# Minibinder substitutions against a Rickettsiales MIP18 family-like protein

The target was the MIP18 family-like domain-containing protein from a Rickettsiales bacterium.

Target sequence: MIDAQLNATLDDITDHQETRLEYINHITEKLKTCYDPEISTDIYTLGLIYDVKVTEARHVFVLQTLTSAFCPAVDDIVNGVKMAVESIPGLKCTVRVTMTPMWTRDMIDPEIRELMGL

Starting binder sequence: GSLMEYAWELLMRLLRMIDAGEDSEEVFDEFLELMEELEEDEDLSEQDRRFVRELREVVREFLREVRRRQ

Co-folded model of the target and the binder:
């Protein structure tokens, strides 16, 4: 999840931020089409996306994690994220995988976690 | 924390400088030197190593763009 809410100041929002918000919204919708192979829920709802940055040059940097350090599908997940973001015209995407902080099920929205029986 | 987390923070600083039109050449040089150091780090995961290789090429492209603006 992008934490733009309290990290953005009024100064940061004023001039270029409307276009970036539109891209961030589009990127978020695309990330919701990327699914975790083990939990069968999209990686955005699972809380696996730690940060998304969009530059003026329309390059997108995604910081993500995995549900397990030993995920055998990591390359497929990463490529899926890259392809999903790049389906938005004019964007290029670079993905970083981190295990810091380690993902836990508490990072899922509590209401959705309850629906999943977790 | 790690050298990779420092690299991520330095990248974010570089991107803000580019967007603001600030003189970023020294920060570009520092960043590229850091990428070379990371590529030689035996303890990097394969994912981090792939990220470093891709990032170096992306940042070189940004530098070419900045230089064209003179």
């Amino acid at each position: 999840m992008i934490d733009a809410q309290l990290n953005a100041t009024l100064d940061d929002i004023t001039d270029h931020q409307e276009t970036r918000l539109e891209y961030i919204n589009h990127i978020t919708e695309k990330l919701k089409t990327c699914y975790d192979p083990e939990i069968s829920t999209d990686i955005y709802t699972l809380g696996l996306i730690y940060d998304v940055k969009v530059t003026e040059a329309r390059h997108v940097f995604v910081l993500q994690t995995l549900t397990s350090a030993f995920c055998p599908a990591v390359d497929d997940i990463v490529n899926g994220v890259k392809m999903a973001v790049e389906s938005i015209p004019g964007l290029k995407c670079t993905v970083r995988v981190t295990m810091t902080p380690m993902w836990t099920r508490d990072m899922i929205d509590p209401e959705i976690r309850e629906l999943m029986g977790l | 924390g790690s050298l990779m987390e420092y690299a991520w923070e330095l990248l974010m600083r570089l991107l803000r400088m580019i967007d603001a039109g600030e003189d970023s050449e020294e920060v570009f040089d520092e960043f590229l030197e850091l990428m070379e150091e990371l590529e030689e780090d035996e303890d990097l995961s394969e994912q981090d190593r792939r990220f470093v290789r891709e990032l170096r090429e992306v940042v070189r492209e940004f530098l070419r763009e900045v230089r064209r603006r003179q």

All structures and outcomes described here were predicted by a model, and none was measured in an experiment.

## Step 1: E46->R

E46->R, in the binder's third helix, gave a large predicted gain. The glutamate had made no stable contact with the target, whereas the arginine formed a salt bridge with target D75. Binder R50 also gained a hydrogen bond to target N79. A positive side chain probably suited this acidic spot on the target helix better than a negative one. The variant became the best design so far.

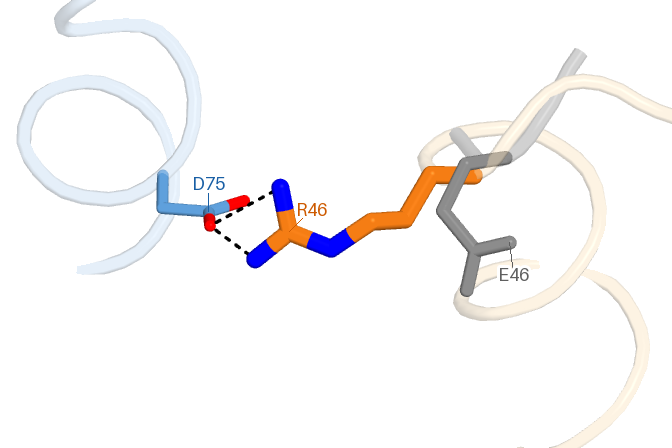
E46->R beside target D75, with the old side chain in gray, the new one in orange and target residues in blue. In every panel, a dashed line is a polar contact in that particular model; some don't hold up in repeat predictions, and the text doesn't count them.

## Step 2: E5->D and D19->Y

Together, E5->D and D19->Y in the first helix were predicted to weaken binding. E5 had only grazed target R96 and T100, while the shorter aspartate formed a salt bridge with R96, and binder W8 gained contact with target F61. D19, although close to the like-charged target E56, had made a salt bridge with target R20 and a hydrogen bond to the E56 backbone. Tyrosine hardly reached either residue. That loss may have outweighed the new salt bridge, and the pair was not kept.

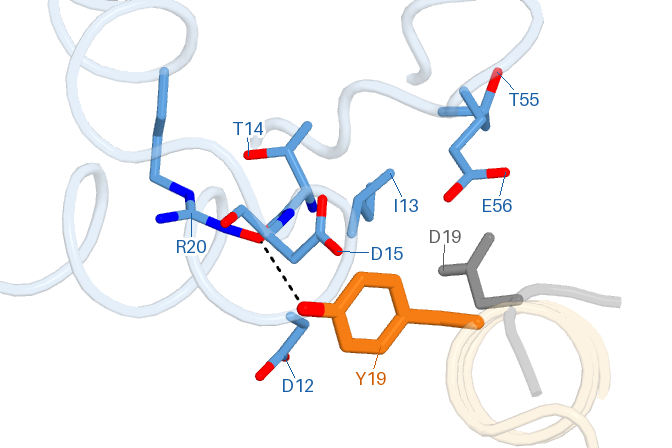
D19->Y with target R20, T55, E56 and nearby residues.

## Step 3: D48->P

D48->P was predicted to be strongly deleterious and was discarded. The aspartate had only brushed target V97, yet with proline the model could not place the binder reliably. Proline lacks the backbone NH used in helical hydrogen bonds, so it probably distorted the third helix, which carried much of the interface.

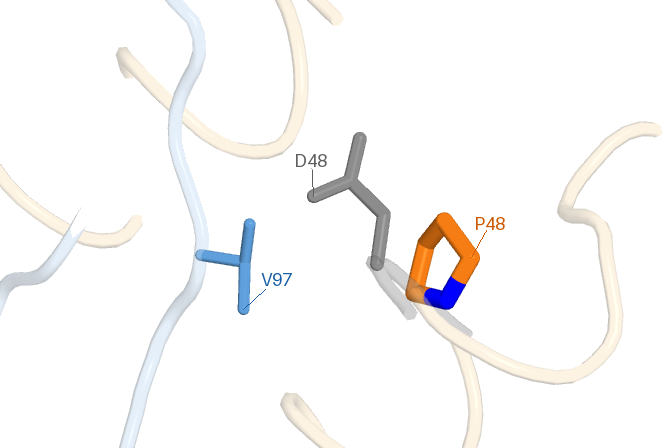
D48->P near target V97.

## Step 4: E5->D and S24->A

With E5->D and S24->A, the binder was more likely to bind, by the model. As in step 2, D5 turned a glancing contact into a salt bridge with target R96, and binder W8 gained packing against target F61. This time D19 stayed in place. Loop position 24 made no lasting target contact as serine or alanine. The contacts pointed to D5 as the source of the gain, though it was not tested alone. Both substitutions were carried forward.

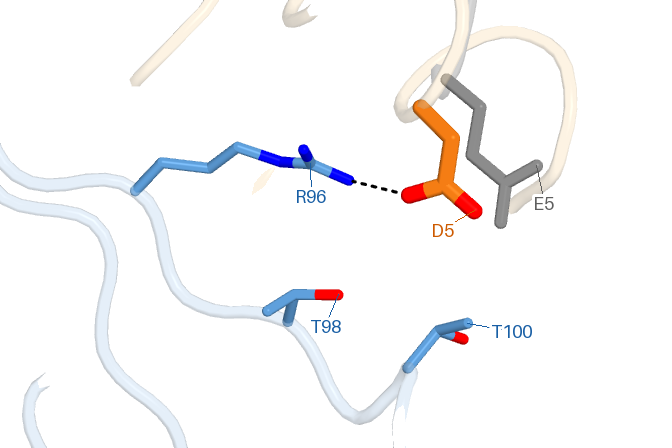
E5->D with target R96, T98 and T100.

## Step 5: G1->Q and D48->M

A predicted loss followed G1->Q and D48->M. Neither residue at the binder's N terminus engaged the target, and M48 only skimmed target V97, as the aspartate had. Next door, binder Q47 lost its hydrogen bond to target D75, which suggested a small disturbance of the third helix. The best design so far was unchanged.

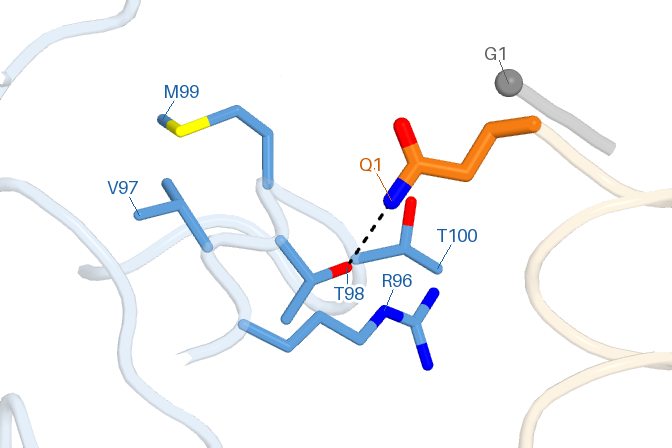
G1->Q with target residues R96 through T100.

## Step 6: D5->P and L15->V

The combination of D5->P and L15->V was predicted to weaken binding greatly. D5 had paired with target R96, and L15 had rested on target T55 and F61, but the variant had no dependable binding arrangement. Proline removed the charge and may have disturbed the first helix, while valine has less reach than leucine. Either could have contributed, and both were dropped.

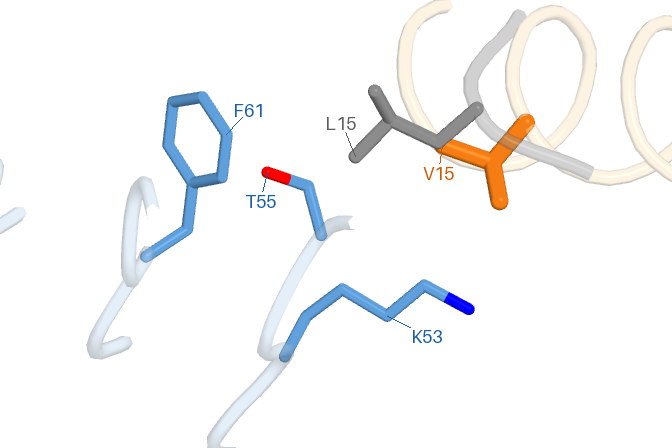
L15->V, laid onto the earlier design's pose, with target K53, T55 and F61.

## Step 7: E40->A and L55->A

E40->A and L55->A produced a large predicted gain. Position 40, in the second helix, had no stable target contact before or after. In the third helix, L55 had packed against target F61, and alanine gave up that contact. Binder V58 also lost contact with F61, while binder F62 gained packing on target T55.

The contacts did not readily explain so large an improvement. The smaller residue may have let the helix settle differently against the target's strands, or alanine's preference for helices may have helped at either site. The pair was adopted into the best design so far.

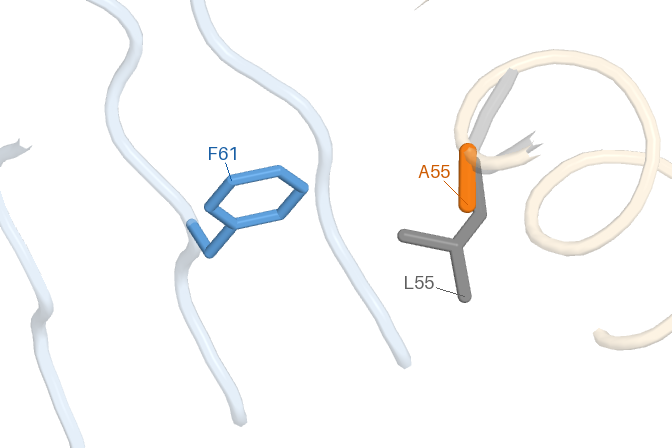
L55->A beside target F61.

## Step 8: D5->E and V58->S

By the model, D5->E with V58->S made the binder much less likely to bind. Restoring glutamate reduced the salt bridge with target R96 to a faint contact. V58 had packed on target H59; serine hydrogen-bonded to it and packed on both H59 and F61. Binder E61 also reached H59, but binder E54 lost its hydrogen bond to target T94. The new contacts apparently did not make up for the lost ones, and the variant was set aside.

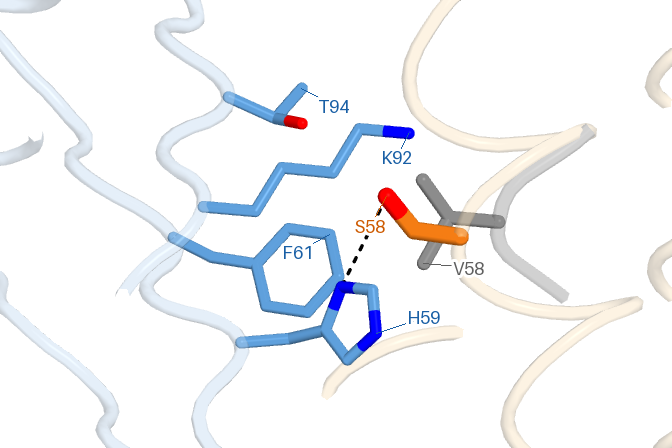
V58->S with target H59, F61, K92 and T94.

## Step 9: L15->H and R50->L

L15->H and R50->L were predicted to be deleterious as a pair. In the best design so far, L15 lay against target K53, T55 and F61, and the more polar histidine retained only T55 and F61. Leucine at position 50 could not supply the arginine's hydrogen bond to target N79. Binder F62 also came away from target T55, A57 and H59. A new salt bridge from binder R69 to target E56 seemed insufficient to compensate, and neither substitution was retained.

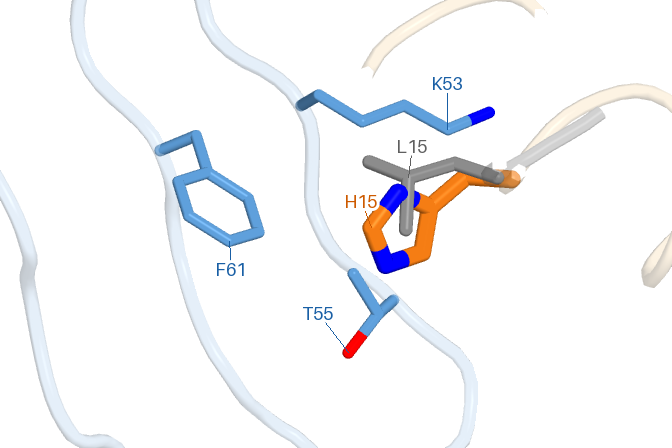
L15->H with target K53, T55 and F61.

## Step 10: E9->N and R49->K

E9->N and R49->K were predicted to be about neutral. Neither position, in the first and third helices respectively, held a stable contact with the target before or after. Exchanging polar residues at such sites probably left the interface undisturbed. The best design so far stayed as it was.

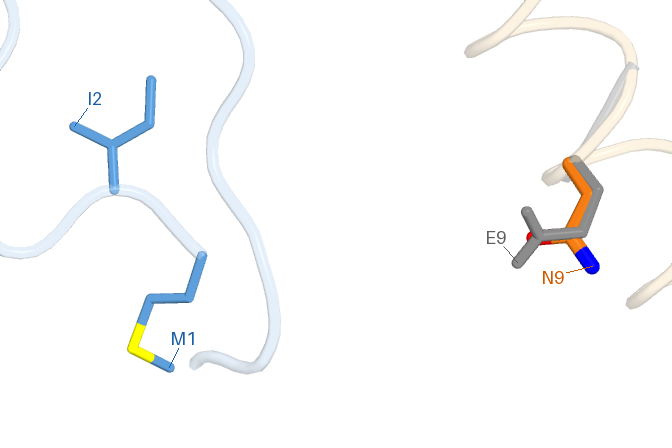
E9->N with target M1 and I2.

## Step 11: D19->P and R50->V

The model predicted weaker binding for D19->P with R50->V. Both new residues were out of contact with the target, so the salt bridge to target R20 and the hydrogen bond to target N79 disappeared. Binder V58 regained target F61, but binder Q47 lost packing on V97, and binder F62 on A57 and H59. As in steps 2 and 9, giving up these polar contacts accompanied a loss, and the pair was left behind.

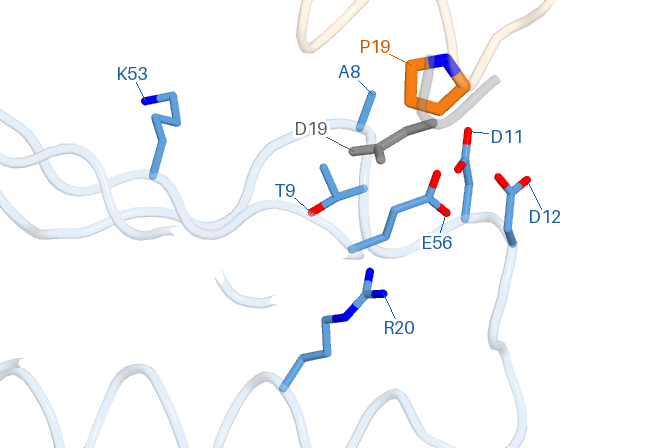
D19->P with target R20, K53, E56 and nearby residues.

## Step 12: W8->M and L15->Q

A large predicted loss came with W8->M and L15->Q, both in the first helix. W8 had spread across target F61, L63 and R96, and L15 had covered target K53, T55 and F61. The model found no convincing placement for the variant. Methionine lacks tryptophan's broad ring and glutamine is polar, so the pair probably removed much of the nonpolar surface facing F61. It was not kept.

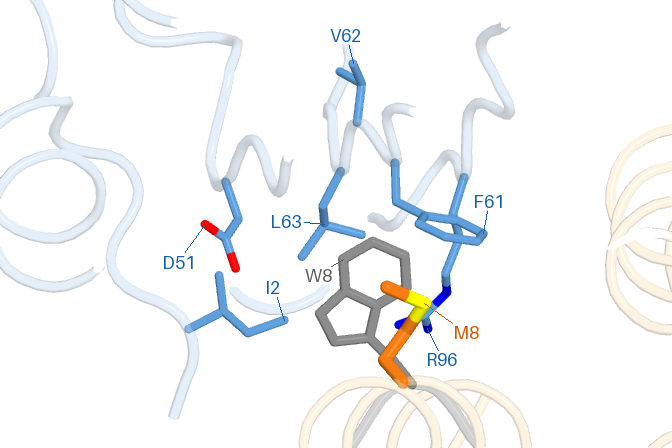
W8->M, laid onto the earlier design's pose, with target F61, L63, R96 and nearby residues.

## Step 13: E54->K and V58->I

E54->K and V58->I left the binder less likely to bind, by the model. E54 had formed a salt bridge with target K82 and a hydrogen bond to target T94. Lysine reversed the charge and merely packed on T94. I58 extended the valine's contact with target H59 to F61 and T94, and binder M4 gained packing on target R96. However, binder F62 lost H59 and F61, and binder R50 lost its bond to N79. Charge reversal and crowding were both plausible causes, and the variant was dropped.

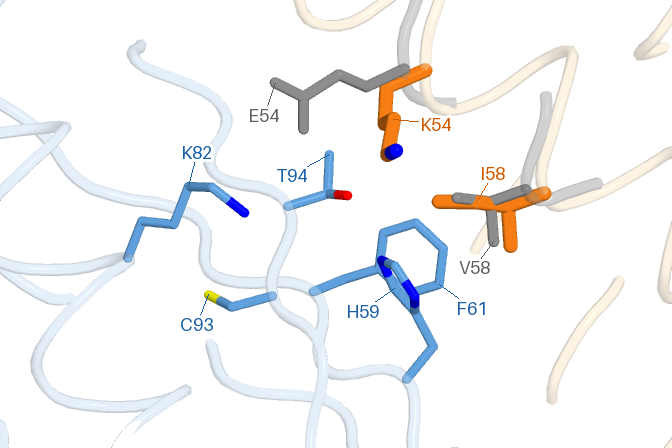
V58->I and E54->K with target H59, F61, K82, C93 and T94.

## Step 14: M4->Q and E54->S

M4->Q with E54->S was predicted to weaken binding sharply, and the binder's position became uncertain. M4 had only lightly touched target R96, whereas E54 had engaged target K82 and T94. Serine is short and uncharged, which made the loss of the glutamate the likelier cause, although the substitutions were not separated. Neither was carried forward.

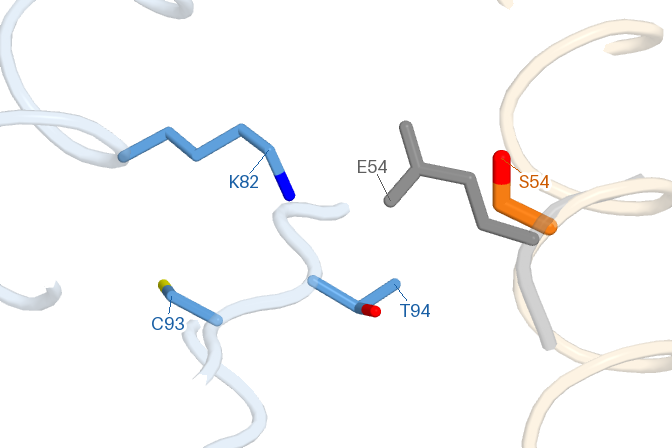
E54->S, laid onto the earlier design's pose, with target K82, C93 and T94.

## Step 15: L15->F and F51->P

For L15->F and F51->P, the predicted loss was large. F15 kept the leucine's contacts with target T55 and F61 but not K53. F51 had lain against target T94 and R96, which proline only grazed. The binder shifted: its M4 and M12 gained packing on target R96 and F61 respectively, while its Q47 lost D75 and V97 and its F62 lost F61. Replacing an aromatic ring with a helix breaker probably unsettled the third helix. The pair was discarded.

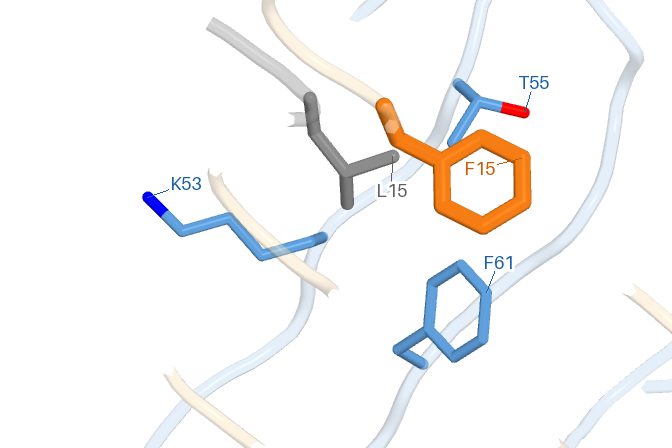
L15->F with target K53, T55 and F61.

## Step 16: L15->I

On its own, L15->I was predicted to leave binding essentially unchanged. Isoleucine packed on target K53, T55 and F61 just as leucine had. This patch appeared to accept either aliphatic side chain of this size, and the best design so far kept its leucine.

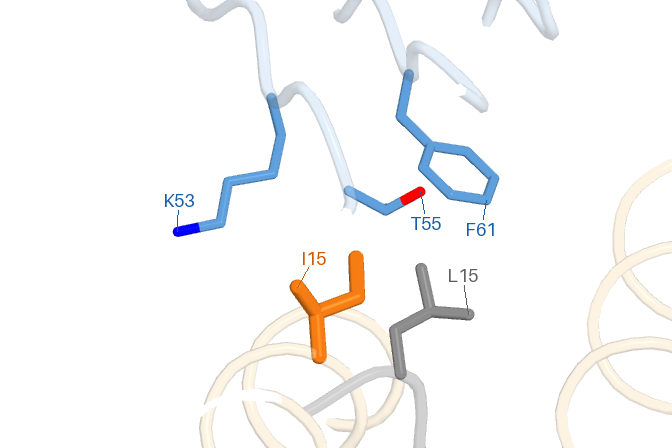
L15->I with target K53, T55 and F61.

## Step 17: L11->M and V58->R

The pairing of L11->M and V58->R was predicted to be deleterious. M11 preserved the leucine's packing on target F61. Where valine had simply packed on target H59, R58 added a backbone hydrogen bond with it and reached target F61 and K92. Meanwhile, binder F62 lost H59 and F61, binder E54 lost its bond to T94, and binder R50 came close to the like-charged target K82. As in steps 8 and 13, added contacts at position 58 seemed to come at its neighbors' expense. The variant was not adopted.

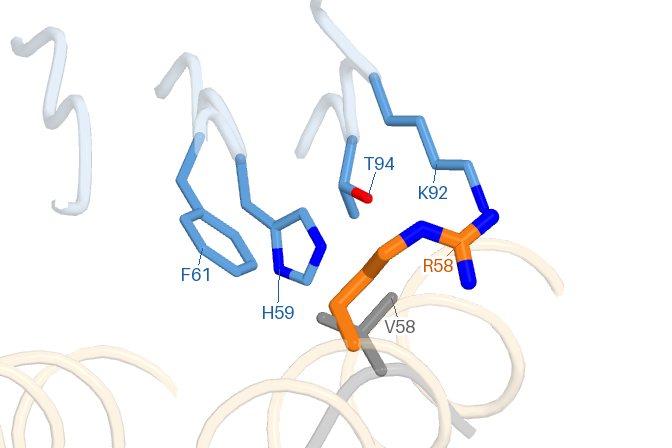
V58->R with target H59, F61, K92 and T94.

## Step 18: Q47->R and F62->W

Q47->R and F62->W resulted in a predicted loss. R47 still packed on target V97 but lost the glutamine's contact with V74 and its hydrogen bond to D75. F62 had fitted against target T55, A57, H59 and F61; tryptophan kept only T55 and added a hydrogen bond to E56. Binder L15 also lost F61. New contacts from binder M4, V58 and R69 to target R96, F61 and E56, respectively, apparently could not offset the poorer fit, and the pair was not kept.

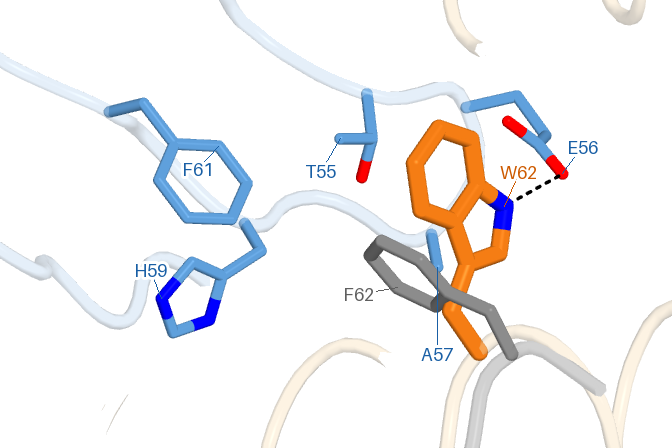
F62->W with target T55, E56, A57, H59 and F61.

## Resulting design

The best design overall came from step 7 and carried E5->D, S24->A, E40->A, E46->R and L55->A. It showed a large predicted gain over the start, and the model was confident in its interface.

Final binder sequence: GSLMDYAWELLMRLLRMIDAGEDAEEVFDEFLELMEELEADEDLSRQDRRFVREAREVVREFLREVRRRQ

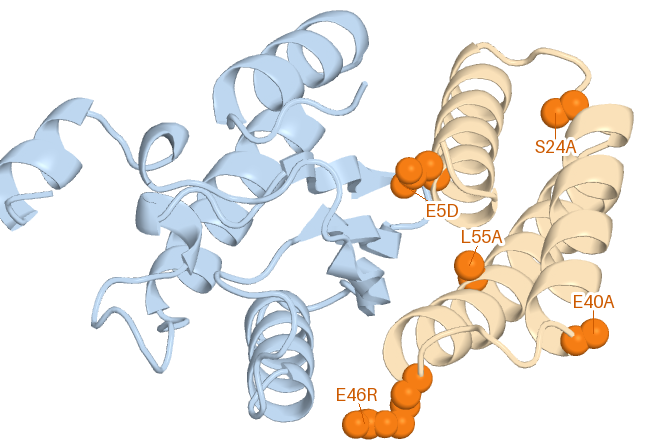
The final complex, with the target in pale blue, the binder in pale orange and side chains that differ from the start as orange spheres.

## What the predictions favored

The predictions favored nonpolar packing by the binder's first and third helices across the target's strands, centered on target F61. In the first helix, this meant a broad aromatic at position 8, leucine at 11, methionine at 12, and leucine or isoleucine at 15. In the third, phenylalanine at 51 covered target T94 and R96, and phenylalanine at 62 covered T55, A57, H59 and F61. Between them, alanine at 55 and valine at 58 were preferred.

Around that packing, the favored design matched the target's charges: binder D5, D19 and E54 paired with target R96, R20 and K82, respectively, and binder R46 with target D75. Binder Q47, R50 and E54 supplied hydrogen bonds to target D75, N79 and T94.

The predictions argued against proline in the interface helices, polar residues at 15, removal of the acids at 19 and 54, nonpolar residues at 50, and added contacts that displaced binder F62. Most substitutions were tested in pairs, so these preferences remained inferences; only E46->R, D48->P and L15->I were assessed alone.